A phenylalanine on a loop of acetaldehyde dehydrogenase from Pseudomonadota lay at the centre of the site addressed by an 83-residue helical minibinder. All structures and outcomes described here were computed rather than measured, and real binding may differ.

Target sequence: MVKRVVATEASLALIERLKAKHGTALMFFQSAGCCDGSAPMCYLIGELSVGRYDILLGEIGGCQFYINQSHFEYWKNTQLIIDVTSGSGSTFSLEGPENVCFITRSRLFSDEEWRTLPLLA

Starting binder sequence: SIDAPRILRQNSALLRRAFGGELSDEFFDELMRALRESADAARSYEEFLRLFRERLFELKREFGVPLRDAAELAEIVARGAQN

This is the structural model for those sequences.
């Protein structure tokens, strides 16, 4: 079964480091971004309210991953692949002090994959 | 129509984690003013985000907020205003 959001091994390792440092109650939100585009953000659960306009896109590393519904229309034909790169990201994302940042890579779903994707709740 | 004090309070844990213990009362006052003025001028959610982001860029000069952080802050606060 194909998933709408997945994580690289580097992302899973970083998530484990963040859990060790901050506790296991972490969440992700795909921000709309600004100059450099949309980015995945990692928060402590409770720091960012999840509301009626947010879609649970999936889970990575045991953490729920959300996206705004109007922003999702932009991404709906692509798989989000959460990876890690060196350098500074947002001050608001938990990985910042590690001198790395989560990034989103994407690929189009194939026609076969598209046909088998589960409906979002 | 926006309850700026509530929105800032709802996000205070995140703001304090992101900026450390050095947020001043002056910064919160200016952020609250920027939020209210942008909301009063805007005719849509997207216009609100654009105006609020522009006001946060001005606060960058005064308080040293990075440009990427200003855009993310605008999104975080705007979500609370829509909620």

That phenylalanine, target F92, was surrounded by L14, A18 and F19 from the binder's first helix and D69, E72, L73 and I76 from its fourth. Binder R68 and D69 lay against the preceding stretch of target loop, G89 to T91. Salt bridges joined binder R17 to target E47 and binder R79 to target D54.

Each candidate carried mutations in the binder and was compared with the incumbent, the best design up to that point.

## Candidate 1

F19→R/D69→V was predicted to be damaging. Arginine gave up the contact that F19 had made with target F92, while valine lost the aspartate's hydrogen bonds to target S90 and T91 and only grazed the loop. Either loss could have been responsible, and the starting design remained the incumbent.

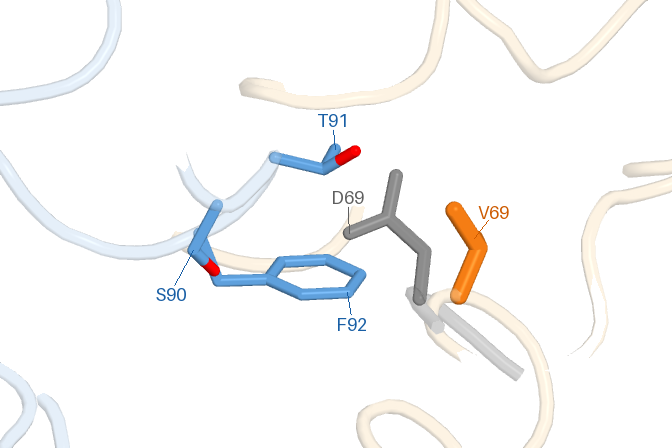
Binder D69→V is shown beside target S90, T91 and F92, with the old side chain gray, the new one orange and target residues blue. The close-ups each come from a single predicted structure, whose polar contacts are dashed; the text goes by what most predictions agree on, which may be fewer bonds.

## Candidate 2

E72→P was expected to hurt severely and was discarded. The glutamate had hydrogen-bonded to target S31 and rested against M41 and F92, but the mutant could not be placed reliably on the target. Proline lacks the backbone amide hydrogen that a helix needs, so it probably distorted helix 4.

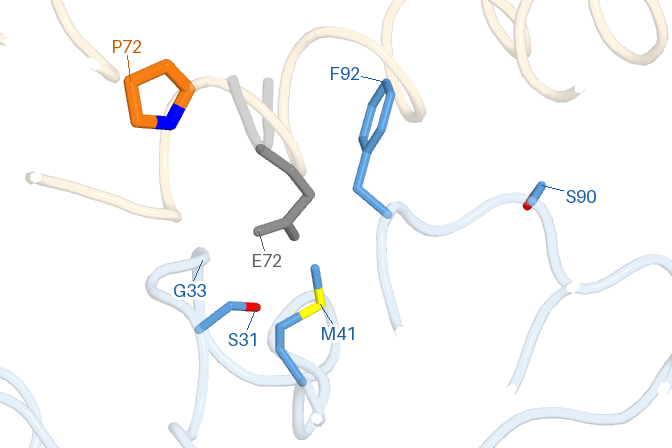
Binder E72→P is shown with target S31, M41 and F92.

## Candidate 3

The pair D69→W/E75→F was predicted to be damaging and was not kept. Tryptophan still hydrogen-bonded to target T91, but no longer to S90 or the T91 backbone. Phenylalanine exchanged a hydrogen bond to the backbone of target A32 for packing against F29. Binder A71 also lost touch with target C34, and binder E72 lost its bond to target S31, suggesting that the bulky rings shifted helix 4.

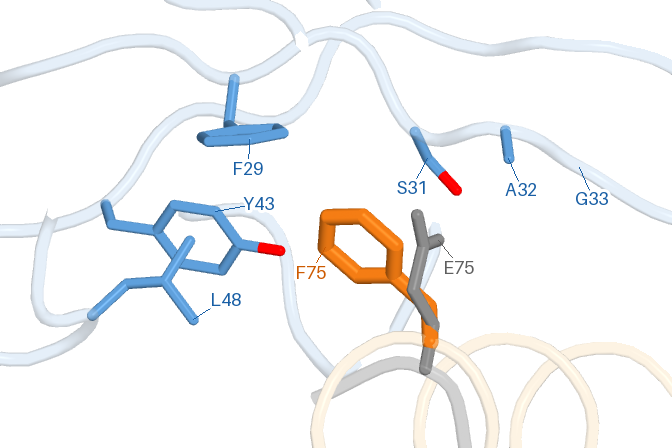
Binder E75→F is shown near target F29, S31 and A32.

## Candidate 4

L67→E/G80→S was predicted to be highly advantageous, and both mutations were carried forward. Neither helix 4 position made a steady target contact before or after, although binder E72 gained a hydrogen bond to target Y43. The contacts hardly explained so large a gain. Replacing a flexible glycine may have steadied the helix, but neither mutation was tested alone.

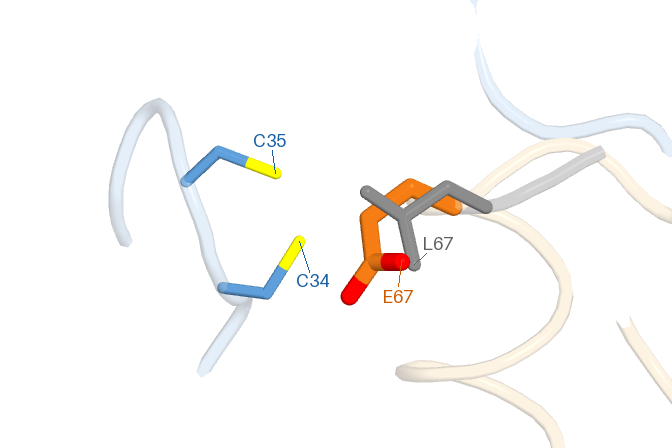
Binder L67→E is shown with target C34 and C35.

## Candidate 5

Against the new incumbent, E22→Q/L73→K was expected to hurt badly and was dropped. No dependable model of the complex emerged. Binder E22 had occupied a loop without steady target contact, whereas L73 had touched target F92. A charge introduced beside that aromatic ring was the likelier cause, though the pairing left this unproven.

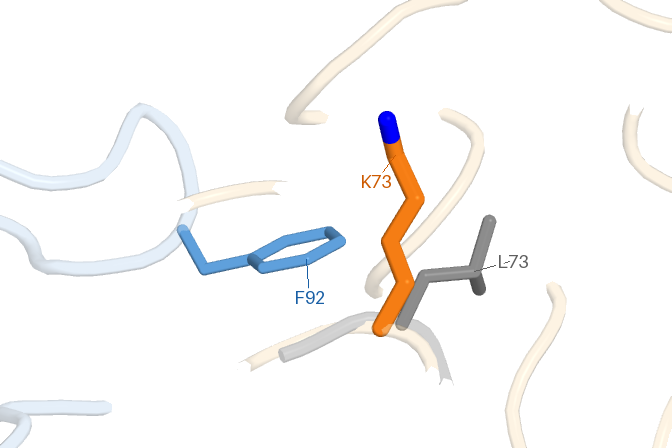
Binder L73→K is shown beside target F92.

## Candidate 6

E72→M/Q82→V was predicted to be tolerated, with no gain to displace the incumbent. Methionine lost the glutamate's hydrogen bonds to target S31 and Y43 but packed against S31, M41 and F92, so nonpolar contact may have compensated. Near the end of helix 4, valine only brushed target R52 and Y53, where glutamine had rested on Y53.

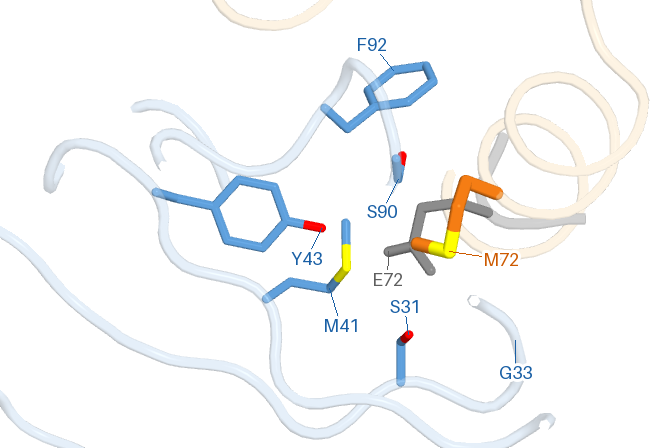
Binder E72→M is shown among target S31, M41, Y43 and F92.

## Candidate 7

A71→S was expected to make little difference, and the incumbent kept its alanine. Both side chains lay against target C34. Serine is only a little larger than alanine, and its hydroxyl apparently neither found a partner nor disturbed this part of helix 4.

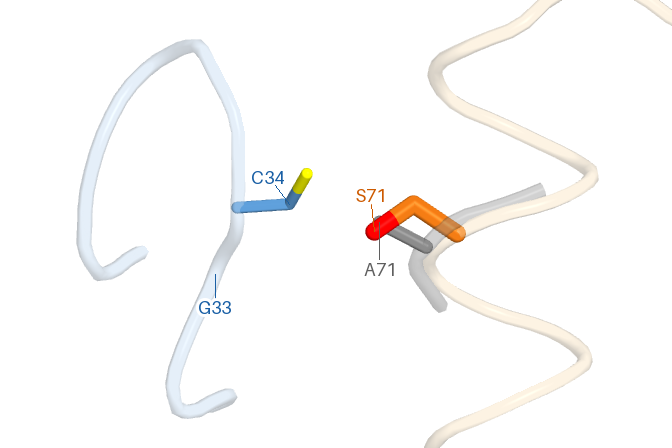
Binder A71→S is shown next to target G33 and C34.

## Candidate 8

In helix 1, Q10→R/R17→P was predicted to be severely damaging and was set aside. The mutant had no reliable position on the target. Q10 had merely skimmed target E47, but R17 had formed a salt bridge with it, leaned on target L94 and hydrogen-bonded to the F92 backbone. Proline could not reproduce these interactions and may also have kinked the helix, making it the more plausible culprit.

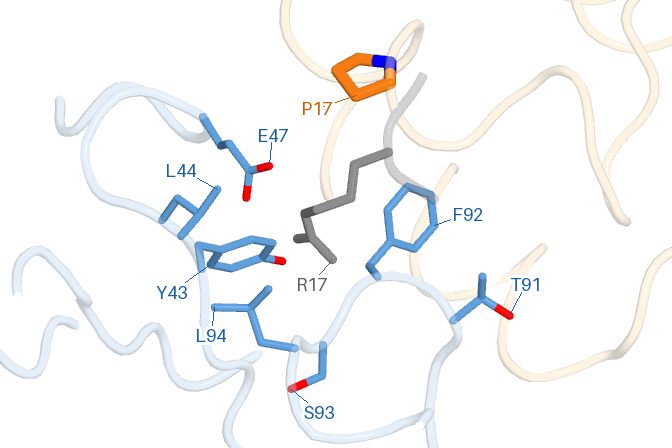
Binder R17→P is shown with target E47, F92 and L94, with the variant overlaid on the earlier design's pose.

## Candidate 9

R79→L was expected to help, and this candidate became the incumbent. Arginine had packed against target F29 and L48, bonded to the S49 backbone and paired with D54. Leucine instead lay against the target strand residues F29 and N68.

The gain came even though binder D69 lost its bond to the target T91 backbone and binder L73 lost contact with target F92. Burying a charge means stripping water from it, so a nonpolar side chain may have suited the surface around F29 better than the salt-bridged arginine did.

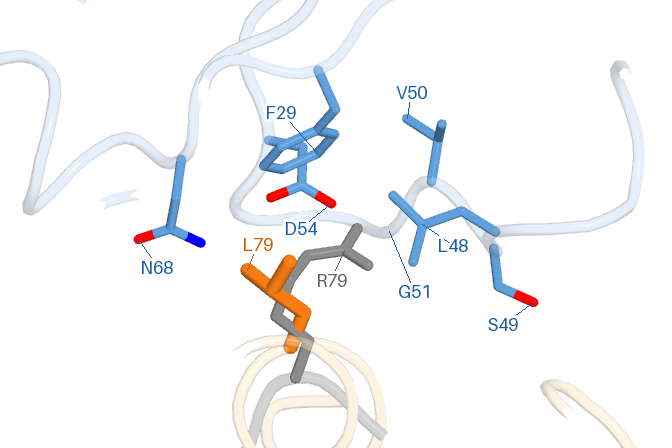
Binder R79→L is shown with target F29, L48, D54 and N68.

## Candidate 10

R68→Y was predicted to be strongly damaging, so arginine stayed. In the incumbent, this helix 4 residue hydrogen-bonded to the backbone of target S88 and ran along G89 and S90. Tyrosine made only glancing contact with target T91. A long, flexible hydrogen-bond donor probably suited the exposed loop backbone better than a rigid ring.

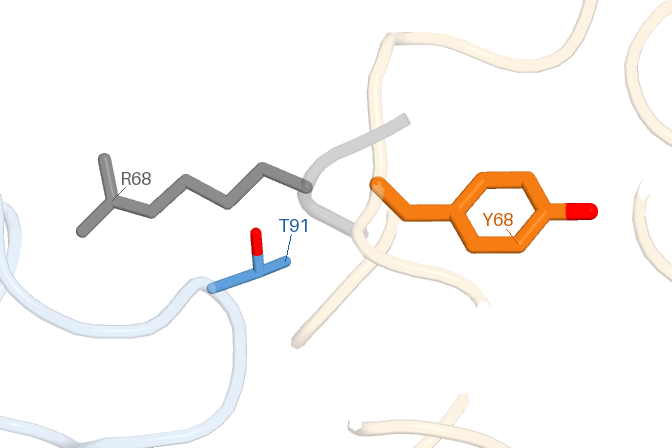
Binder R68→Y is shown near target T91, with the old binder overlaid on the new pose.

## Candidate 11

D69→M was expected to hurt greatly and was not retained. Methionine still touched target T91 but lost the hydrogen bond to it. A new salt bridge between binder R68 and target D36 did not make up the difference, suggesting that the loop favored a short polar partner at binder position 69.

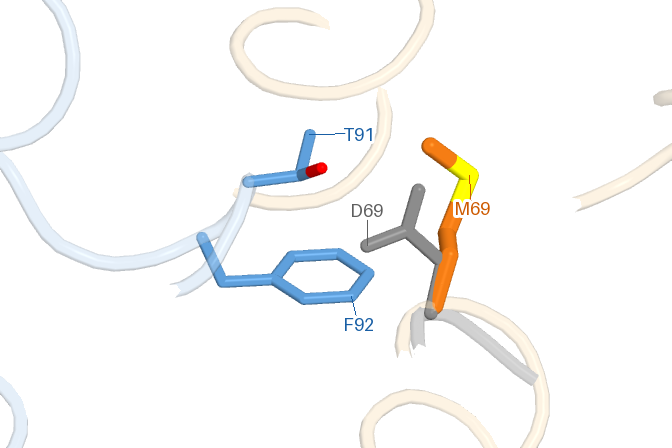
Binder D69→M is shown beside target T91 and F92.

## Candidate 12

Together, E67→Y/E72→M were predicted to be tolerated, leaving the incumbent unchanged. Tyrosine reached target C35 from a position that had made no steady contact. Methionine again replaced the hydrogen bond to target S31 with packing and stayed against M41 and F92. The added contact brought no net benefit in this combination.

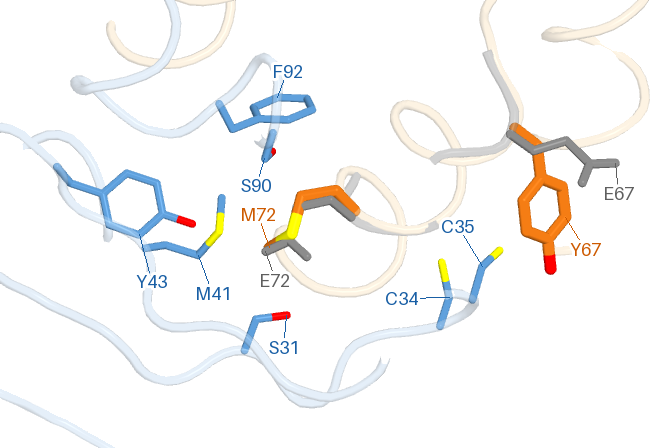
Binder E67→Y/E72→M is shown with target S31, C35, M41 and F92.

## Candidate 13

On its own, D69→V was predicted to be highly damaging and was rejected. Valine lay against target F92 and gave up both the packing and the hydrogen bond at T91. As with methionine, hydrophobic contact seemed a poor substitute for the aspartate's polar fit to the loop.

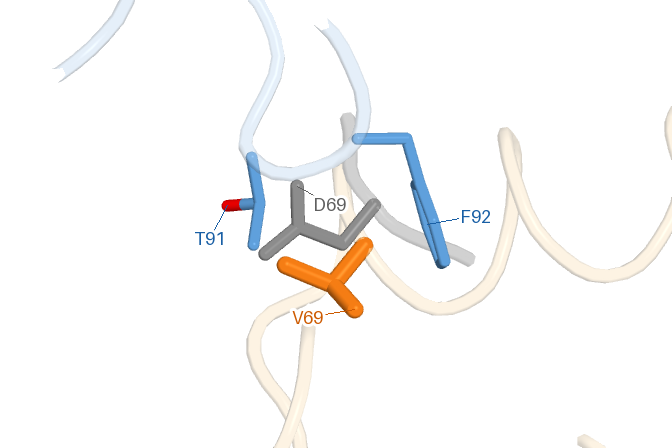
Binder D69→V is shown with target T91 and F92.

## Candidate 14

D69→L/E75→F was expected to hurt, and the incumbent stood. Leucine spread across target S90, T91 and F92 without hydrogen-bonding to them. Phenylalanine met target F29, S31 and H71 but lost the bond to the A32 backbone. The penalty was smaller than for the single mutations at position 69, although it was unclear whether leucine or phenylalanine softened it.

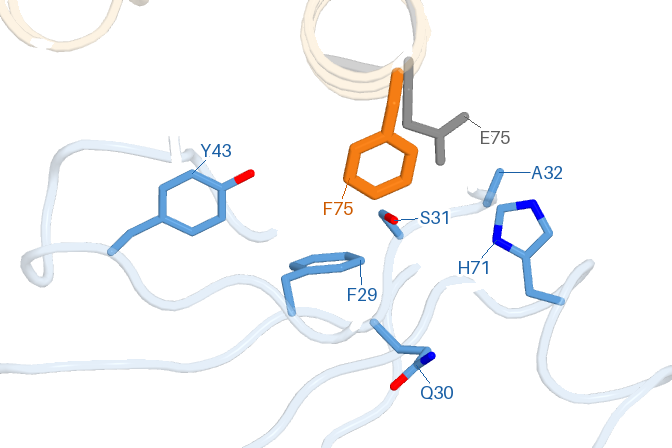
Binder E75→F is shown among target F29, S31, A32 and H71.

## Candidate 15

R68→L was predicted to be very damaging and was discarded. Leucine lost the arginine's hold on target S88 to S90 and scarcely reached T91. Further along helix 4, binder D69 lost its hydrogen bond to target T91, and binder I76 and L79 parted from target L48 and N68, respectively. The arginine may therefore have helped to seat the whole helix.

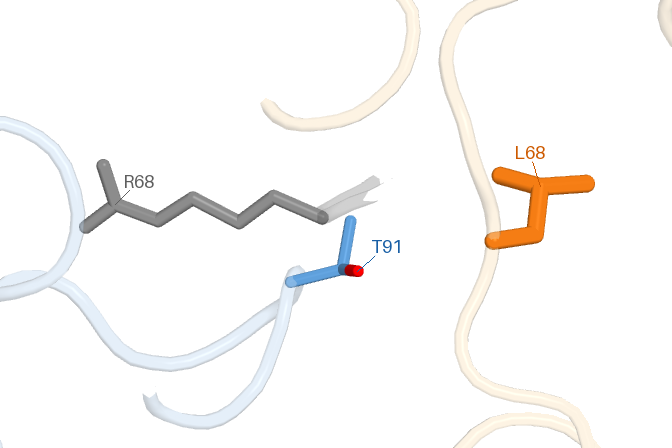
Binder R68→L is shown near target T91, with the old binder superimposed on the new pose.

## Candidate 16

L79→S was expected to hurt. Serine abandoned the leucine's packing against target F29 and N68 and made only faint contact with D54. Binder D69 regained its bond to the target T91 backbone, and binder L73 returned to target F92, yet neither offset the loss. The benefit of leucine thus seemed to involve its nonpolar bulk, beyond simply removing arginine's charge.

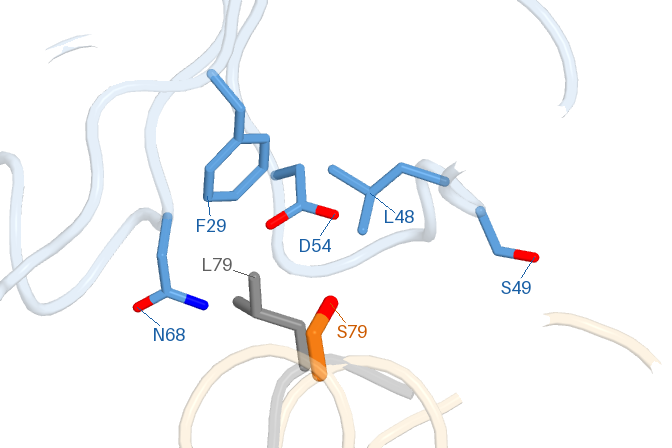
Binder L79→S is shown with target F29, D54 and N68.

## The resulting design

The best design overall was candidate 9, which carried L67→E/R79→L/G80→S. It was predicted to be far better than the starting binder, and its interface was modelled with confidence.

Final binder sequence: SIDAPRILRQNSALLRRAFGGELSDEFFDELMRALRESADAARSYEEFLRLFRERLFELKREFGVPERDAAELAEIVALSAQN

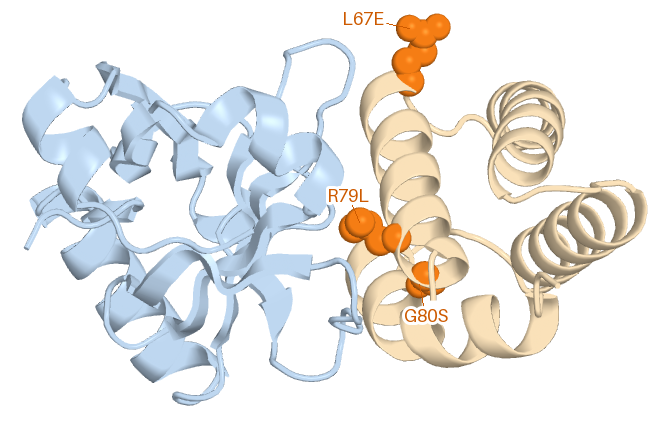
The whole final complex is shown with the target pale blue, the binder pale orange and the side chains that differ from the start as orange spheres.

The predictions favored a binder that enclosed target F92 with nonpolar side chains, here L14, L15, A18, F19 and I76, and met the neighbouring loop with polar ones. The clearest preferences were for arginine at binder position 68, reaching the target S88 backbone, and aspartate at 69, bonded to target T91. Every candidate with a hydrophobic or aromatic replacement at either position fared worse. Against target F29, by contrast, binder position 79 did better with leucine than with arginine or serine.

The predictions also favored binder E67 and S80 as a pair, for reasons that remained unclear. Binder position 71 accepted alanine or serine, and position 72 appeared to accept either glutamate or methionine stretched against target M41 and F92. Keeping binder R17 and E75 seemed prudent, although neither was mutated alone. Proline within the interface helices was disfavored, as were, on the evidence of paired mutations, positive charges at binder positions 19 and 73 beside target F92.